Scientist: How can a small helical binder cover a surface where greasy side chains lie among charges and exposed backbone, without stranding polar groups away from water? The target is an aminoglycoside phosphotransferase family protein from Streptomyces.

Target sequence: MTNPTTPPSALLAWASRALGARPAVKDVSHPRENSRVWQLDLPGALRFYLKVSPKAVMYERETLALRSAAPALGAGGAPQLRASSAEHLALLMTAVPGRPLKQLTLAPAEEARAHRHAGALLARLHAAGDLSGPRRTEAEQALQAAADGADRHLGEAGGRLSAPEQKLVRDLAEQLQTLPPLPLAFIHGDAWDRNLMWSTVHQQAGWIDFERVISA

Starting minibinder, with two helices: MSEEDKQNLLFMEAQFLKALLDKLFDFFGDKDYEKNREEFFKYIEKEREFAKRMIKYAEEALKEKSS

This is the structural model for those sequences.
Amino acid sequence: MTNPTTPPSALLAWASRALGARPAVKDVSHPRENSRVWQLDLPGALRFYLKVSPKAVMYERETLALRSAAPALGAGGAPQLRASSAEHLALLMTAVPGRPLKQLTLAPAEEARAHRHAGALLARLHAAGDLSGPRRTEAEQALQAAADGADRHLGEAGGRLSAPEQKLVRDLAEQLQTLPPLPLAFIHGDAWDRNLMWSTVHQQAGWIDFERVISA
Amino acid sequence: MSEEDKQNLLFMEAQFLKALLDKLFDFFGDKDYEKNREEFFKYIEKEREFAKRMIKYAEEALKEKSS
Repeated sequence: MTNPTTPPSALLAWASRALGARPAVKDVSHPRENSRVWQLDLPGALRFYLKVSPKAVMYERETLALRSAAPALGAGGAPQLRASSAEHLALLMTAVPGRPLKQLTLAPAEEARAHRHAGALLARLHAAGDLSGPRRTEAEQALQAAADGADRHLGEAGGRLSAPEQKLVRDLAEQLQTLPPLPLAFIHGDAWDRNLMWSTVHQQAGWIDFERVISA
Repeated sequence: MSEEDKQNLLFMEAQFLKALLDKLFDFFGDKDYEKNREEFFKYIEKEREFAKRMIKYAEEALKEKSS
């Protein structure tokens, strides 16, 4: 449905200055997401991604996460932020090695290794971060707000949900509400197999797509 | 397991529960809600299975470290 696009010329000029050269550009945007993403290639097999967020708050979350939390995952475990622009709502970041786990068929032992590496990276993310400043109140409320919102969202959906669908929402909310209190930490917020990269060559996992990171 | 290890597993559980709820709430706010409903809930069940595997393997790794 969506045609491939190129970045607006001002945005590409900004990215080219940050990279020090003009890259080859490929639109790699996900058709179900509102952000636009371009793969940028330079000589020597250097690859970057240019992402434009649909909203300022998502841009701010992702830049905070990439500056403050993602470095704890180490080289290859998360994108490194090369440059950002509040004017363009744009992030220029390094590529994470490998391919999305969702796209791979792995033998059971390798699949288990991939999941173990991915979980260890999430543990490092949860231990990282500076939770001072204006985001602290949002972080303190984020888990509780999700759990507490279930009845309101179900009411807004009305009778359009089946009983099993309503039960799923209530069960998830109840499970979250019954967890013991946790100290504040960064959580990825979208840690699924499409955002989990696995390099079969390096036997290494990495997480991408930090736009939903919150402190909780 | 240490208390830090137990806390880390609780963070993983909380992360996945919140992410699932957020996806559901975003879907209920609705772009193609009724058109894609059945496919979306199947997708959510696959995401729950992924979360269970992540927690299982993280727990195994933490037990191996402590033995």

Colleague: All structures and binding effects here are computed by a prediction model, not measured in a laboratory. Replacements always refer to the binder, and each design is built on, and compared with, the best design so far.

Scientist: What does p.Phe16Lys + p.Tyr33Phe do?

Colleague: It is predicted to be harmless, without improving anything, so it is not kept. In the first helix, Lys16 gives up the phenylalanine's contacts with target Ala191 and Trp192. In the second, Phe33 keeps target Leu161 but loses Arg160. Those contacts appear dispensable.

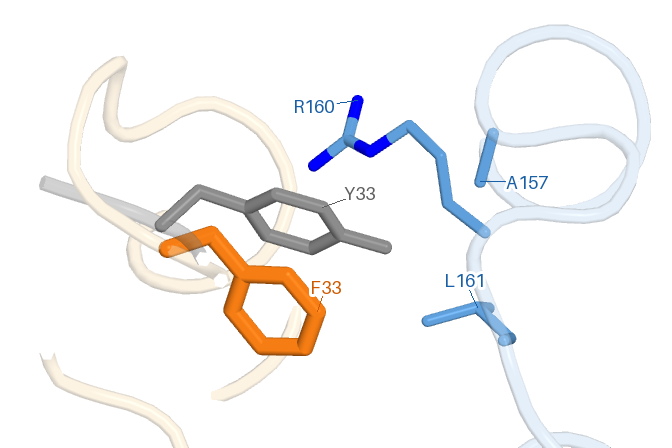
p.Tyr33Phe near target Arg160 and Leu161, with the old side chain gray, the new orange and target residues blue. Dashes in these pictures mark polar contacts in a single prediction; the text goes by what most predictions agree on, which may be fewer bonds.

Scientist: And p.Leu21Ile + p.Tyr33Arg?

Colleague: That scores far below the starting design. Ile21, in the first helix, keeps target Leu172 but trades Ala146 and Ala173 for Leu176. Arg33 brings positive charge close to target Arg160. Either altered packing or repulsion could be responsible.

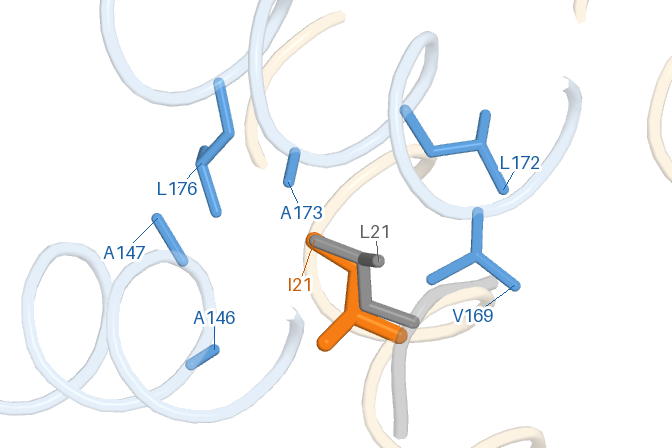
p.Leu21Ile among target Ala146, Leu172, Ala173 and Leu176.

Scientist: What about p.Leu17Ile + p.Leu20Ile, in the first helix?

Colleague: The score hardly moves. Ile17 still meets target Leu172, Gln175 and Leu176, and Ile20 still meets Leu172 and Trp192. Both sites seem to accept a differently branched hydrocarbon, but the leucines stay.

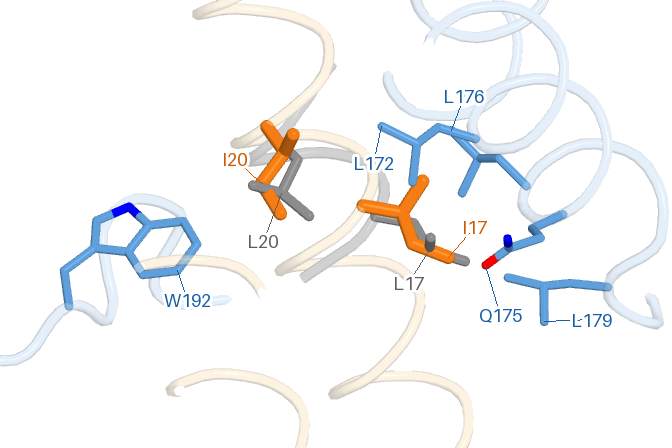
p.Leu17Ile + p.Leu20Ile beside target Leu172, Leu176 and Trp192.

Scientist: How does p.Phe11Tyr + p.Lys23Phe + p.Phe50Lys + p.Met54Asn fare?

Colleague: It is predicted to be very harmful. Tyr11 adds a hydrogen bond to the backbone of target Pro183, but Phe23 forfeits a salt bridge to Asp190. In the second helix, Lys50 pairs with target Asp193, abandoning the ring's packing against His115, Trp192, Leu196 and Trp207, while Asn54 hydrogen-bonds to His115. The new polar links probably cannot repay the lost packing.

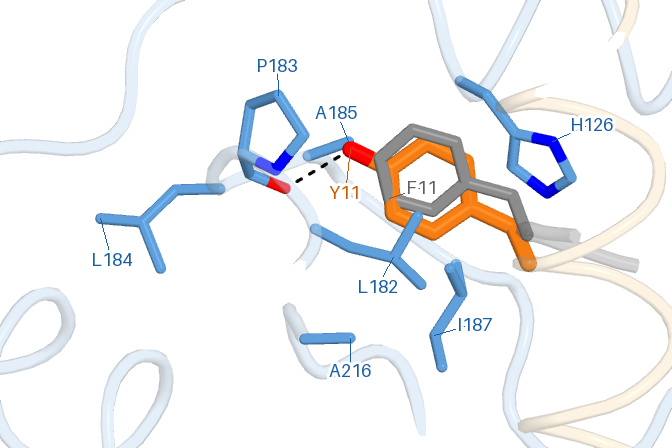
p.Phe11Tyr near target His126, Pro183 and Ile187.

Scientist: What happens with p.Ala14Thr + p.Lys18Ile, in the first helix?

Colleague: It scores below the starting design. Position 14 shifts from target Leu143 to Leu179 and Leu182, and Ile18 trades Ala142 for Leu176. Binder Leu21 loses target Ala146 and Ala173. Both newcomers branch next to the backbone, which may suit this helix poorly.

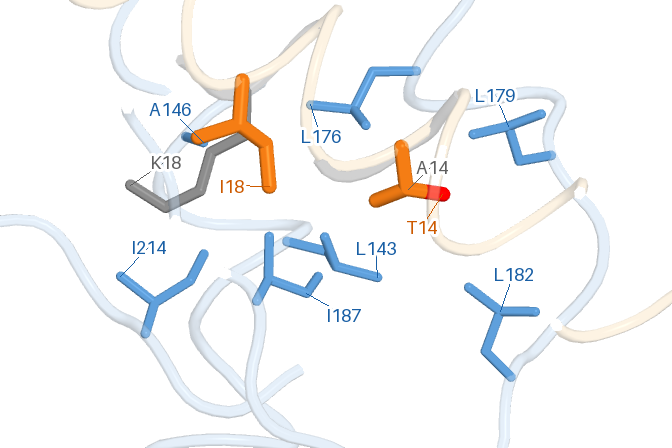
p.Ala14Thr + p.Lys18Ile near target Leu143, Leu176 and Leu182.

Scientist: And p.Ala14Arg + p.Gly29Lys?

Colleague: This scores above the starting design and becomes the best design so far. Where alanine reached only target Leu143, Arg14 also lies along Leu176, Leu179 and Leu182 and hydrogen-bonds to the backbone of Pro183 and Ala216. Its long stem and polar tip plausibly suit both surfaces. Lys29 only grazes target His153, though its contribution cannot be separated.

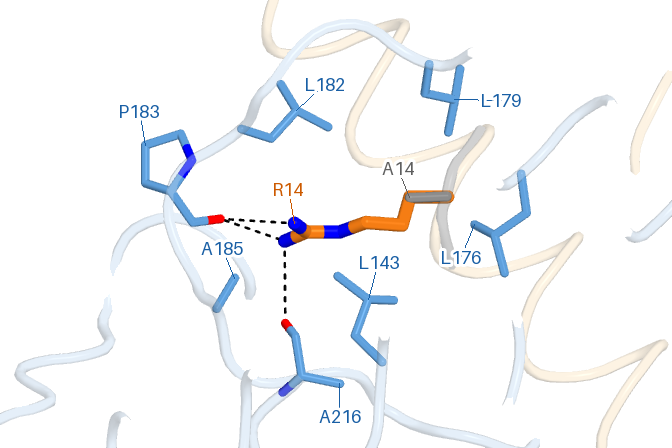
p.Ala14Arg among target Leu176, Leu179, Pro183 and Ala216.

Scientist: What comes of p.Leu17Arg + p.Leu20Val + p.Leu21Glu + p.Phe41Asp?

Colleague: The prediction is severely harmful, and the binder can no longer be placed reliably. The three leucines shared target Leu172, while Phe41, in the second helix, rested on Glu165 and Leu168. Three new charges on this largely greasy face are a likely cause.

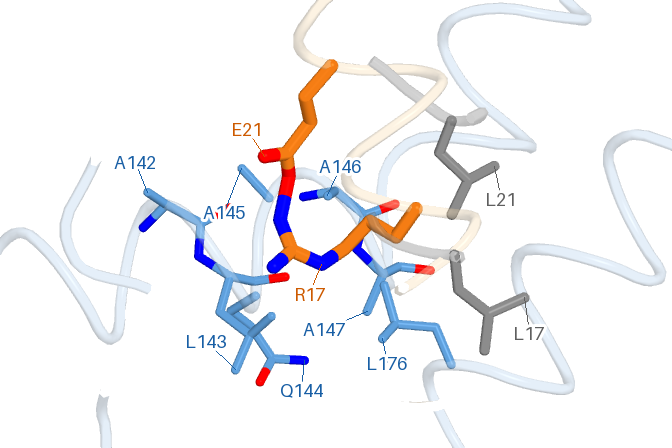
p.Leu17Arg + p.Leu21Glu, overlaid on the earlier design's pose, near target Leu143, Ala146 and Leu176.

Scientist: Consider p.Phe11Lys + p.Arg14Phe + p.Glu47Phe + p.Phe50Trp.

Colleague: It falls far below the best design so far. Lys11 loses target Pro183 and Ala185. Phe14 packs widely but cannot make arginine's backbone hydrogen bonds. Phe47 drops a salt bridge to target Arg194, and Trp50 loses Trp207. Several losses may add up.

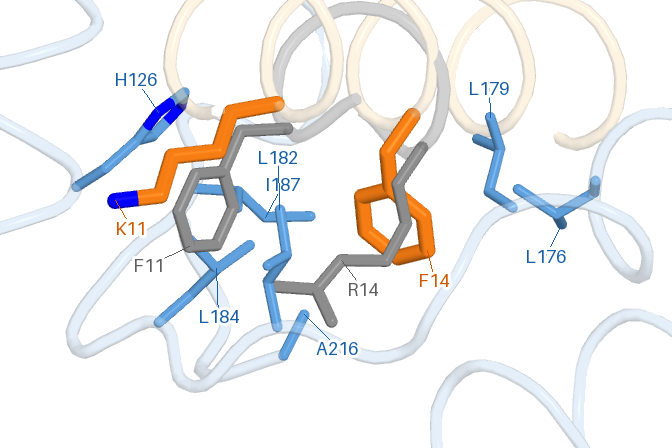
p.Phe11Lys + p.Arg14Phe near target His126, Leu182 and Ala216.

Scientist: What about p.Tyr43Asp + p.Glu47Gln, in the second helix?

Colleague: The pair is predicted to be helpful, and both are carried forward. Asp43 exchanges tyrosine's hydrogen bond to target Arg194 for a salt bridge to target Arg32 and contact with Trp192. Gln47 stays on Trp192 but loses its Arg194 salt bridge. The negative charge may be better placed now.

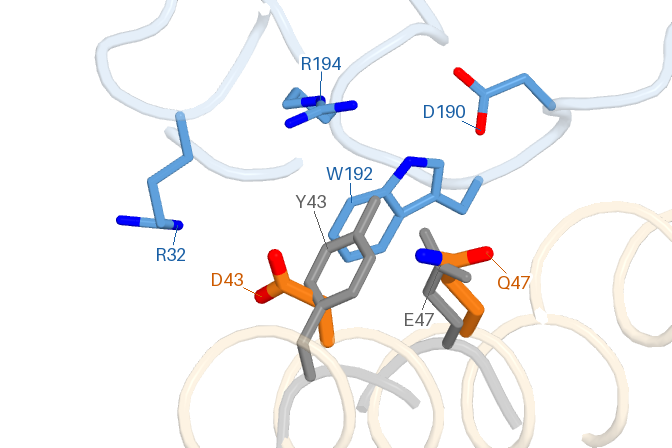
p.Tyr43Asp + p.Glu47Gln near target Arg32, Trp192 and Arg194.

Scientist: And p.Lys18Leu + p.Phe25Tyr + p.Tyr33Leu + p.Tyr57Phe?

Colleague: It scores above the best design so far and takes its place. Leu18 puts an uncharged side chain against target Leu143, Leu176 and Ile187. Tyr25, in the first helix, keeps the ring's packing on target Ala146, Ala150 and His153, adding hydrogen bonds to both alanines' backbones. Leu33 gains target Ala157, and Phe57 stays on Ala112 and His115. No single replacement can take the credit.

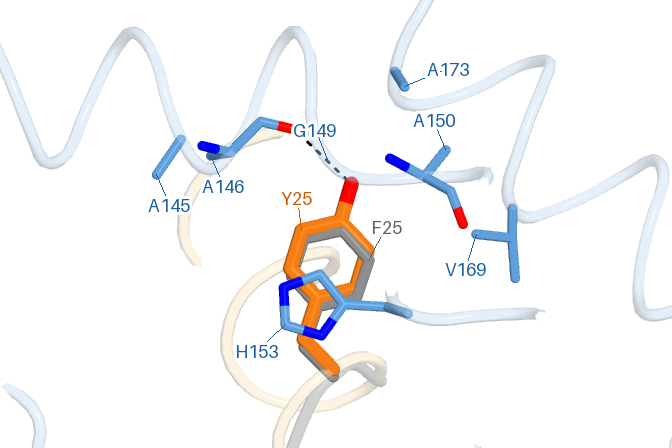
p.Phe25Tyr against target Ala146, Ala150 and His153.

Scientist: What does p.Asp26Glu + p.Lys63Glu change?

Colleague: The score is essentially level, so neither is kept. The longer acid at 26 preserves the salt bridge to target Arg212, and position 63 has no lasting target contact with either charge.

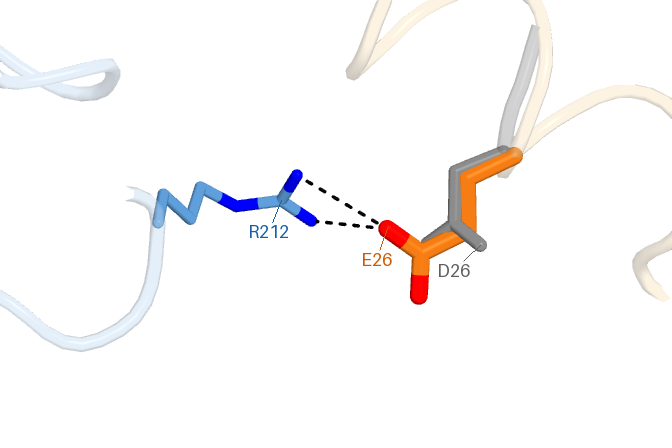
p.Asp26Glu beside target Arg212.

Scientist: How about p.Leu17Tyr + p.Glu39His + p.Phe50Leu + p.Arg53Val?

Colleague: These are predicted to be harmful together. Tyr17 trades target Leu172 for Leu179. His39 makes a hydrogen bond to target Arg32 in place of a salt bridge. Leu50 no longer reaches target Ala191, Leu196 or Trp207, and Val53 loses polar links to His115 and Asp193. The smaller side chains may leave that patch underfilled.

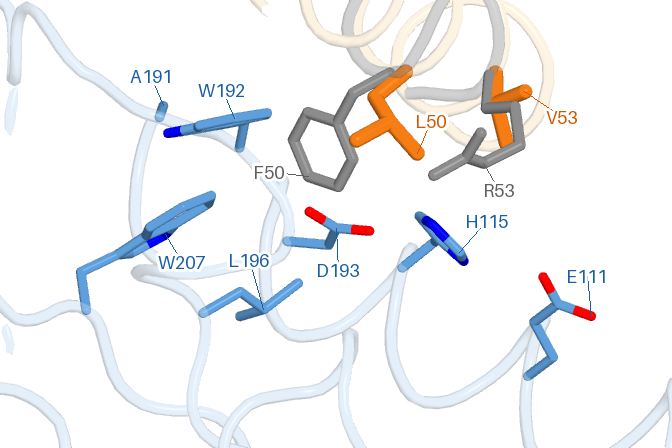
p.Phe50Leu + p.Arg53Val near target His115, Asp193 and Trp207.

Scientist: And p.Leu24Ile + p.Asp26Glu?

Colleague: It scores neither above nor below the best design so far, and is set aside. Ile24 still touches target Val169, and Glu26 still pairs with Arg212, so the chemistry is preserved.

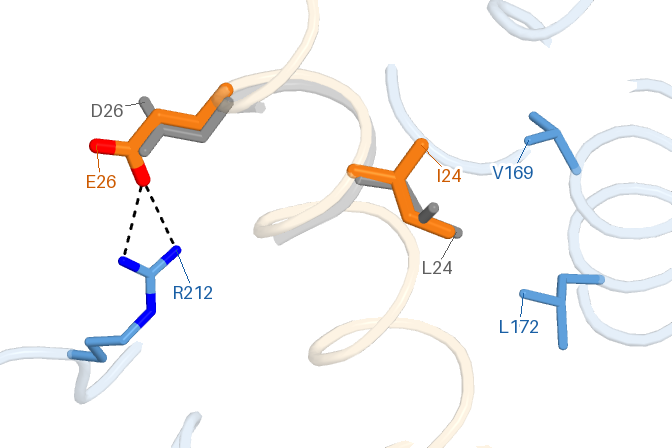
p.Leu24Ile + p.Asp26Glu near target Val169 and Arg212.

Scientist: What about p.Leu20Phe + p.Leu33Ile?

Colleague: They are predicted to be harmless but bring no gain, so the leucines remain. Phe20 keeps target Leu172, and Ile33 keeps Ala157 and Arg160. Exact shape seems unimportant at both sites.

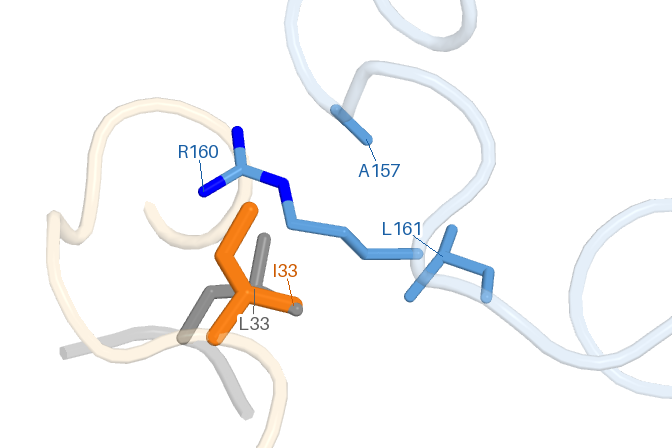
p.Leu33Ile beside target Ala157 and Arg160.

Scientist: How does p.Tyr25Asn + p.Gln47Leu compare?

Colleague: It scores below the best design so far. Asn25 hydrogen-bonds to target His153 but surrenders the ring's packing and backbone bonds at Ala146 and Ala150. Leu47 still touches target Trp192, so the missing ring is the likelier cause.

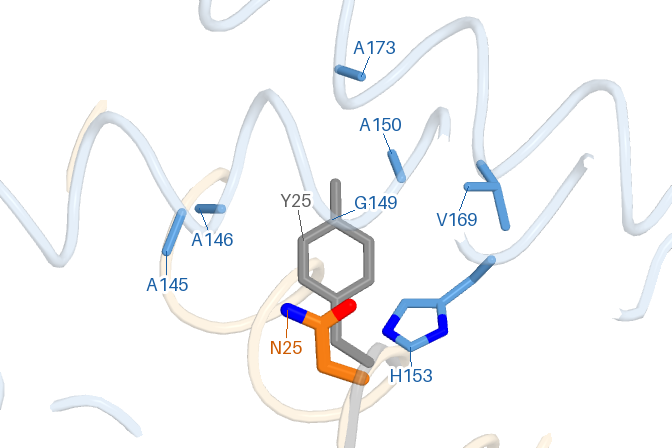
p.Tyr25Asn near target Ala146, Ala150 and His153.

Scientist: And p.Phe11Asn + p.Asp43Lys?

Colleague: No real change is predicted, and neither is adopted. Asn11 keeps target His126 but loses Leu182 and Ala185, while Lys43 leaves Trp192. New hydrogen bonds from binder Gln15 to target His126 and the His188 backbone may compensate. The acid at 43 looks less essential than its earlier salt bridge suggested.

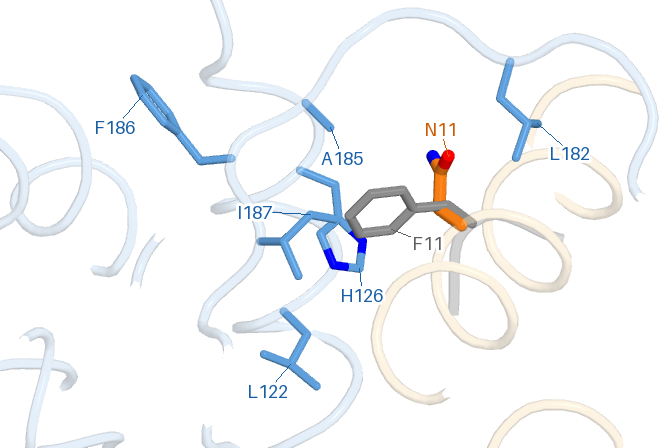
p.Phe11Asn near target His126, Leu182 and Ala185.

Scientist: What follows from p.Leu33Met + p.Lys46Leu + p.Gln47Glu + p.Glu60Lys?

Colleague: The set is predicted to be harmless, with no benefit to carry forward. Met33 adds target Leu161, and Glu47 stays on Trp192. Leu46 loses Trp192 but removes a like charge near target Lys102, while Lys60 introduces one near Arg116. These effects may cancel.

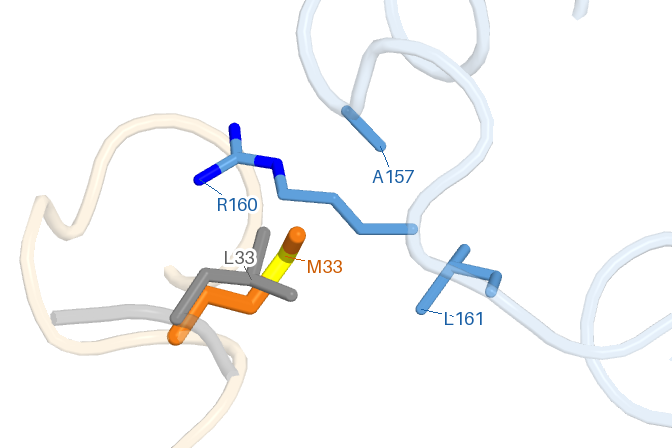
p.Leu33Met near target Ala157, Arg160 and Leu161.

Scientist: And p.Arg53Lys + p.Lys65Arg?

Colleague: The two score about level with the best design so far. Lys53 stays near target His115 and switches its salt bridge from Asp193 to Glu111, apparently an even trade. Position 65 makes no consistent contact before or after.

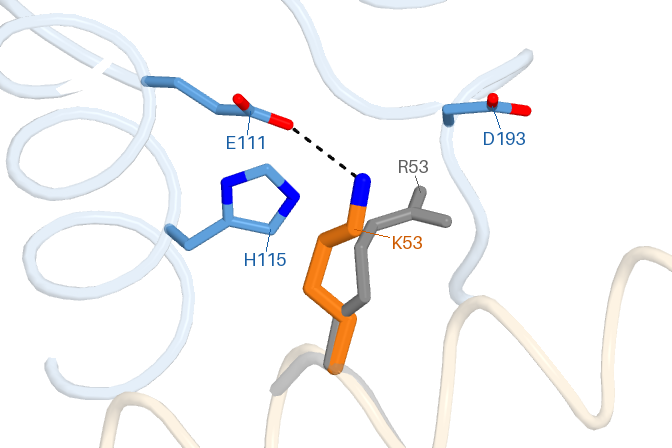
p.Arg53Lys among target Glu111, His115 and Asp193.

Scientist: Which design is best overall?

Colleague: The one combining p.Ala14Arg + p.Lys18Leu + p.Phe25Tyr + p.Gly29Lys + p.Tyr33Leu + p.Tyr43Asp + p.Glu47Gln + p.Tyr57Phe. It scores far above the start, with a confidently predicted interface.

Final sequence: MSEEDKQNLLFMERQFLLALLDKLYDFFKDKDLEKNREEFFKDIEKQREFAKRMIKFAEEALKEKSS

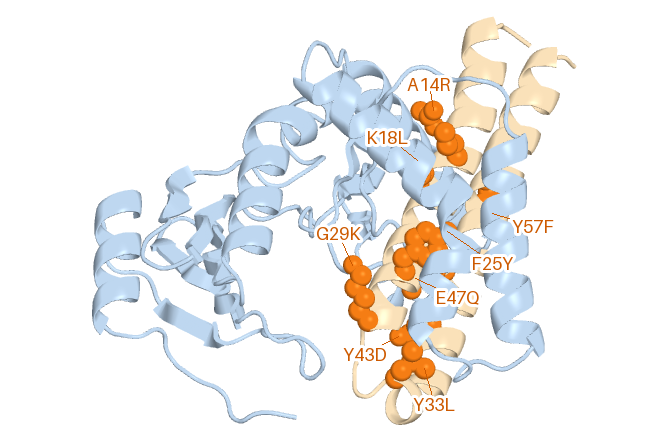
The final complex, with the target pale blue, the binder pale orange and side chains that differ from the start as orange spheres.

Scientist: What does this target want from a binder?

Colleague: The predictions favor a hydrophobic first-helix face, with leucines at binder positions 17, 18 and 21 around target Leu143, Leu172 and Leu176. They favor Arg14 and Tyr25, which combine packing with hydrogen bonds to target backbone. On the second helix, they favor Phe41 against target Leu168, and Phe50 against Trp192, Leu196 and Trp207. Binder positions 20, 24 and 33 accept varied hydrophobic side chains, 26 either acid, and 53 arginine or lysine.

Because replacements came in groups, individual preferences remain inferences. The predictions argue against charging the leucine face, placing arginine beside target Arg160, removing the ring at binder position 25, or replacing binder Phe50.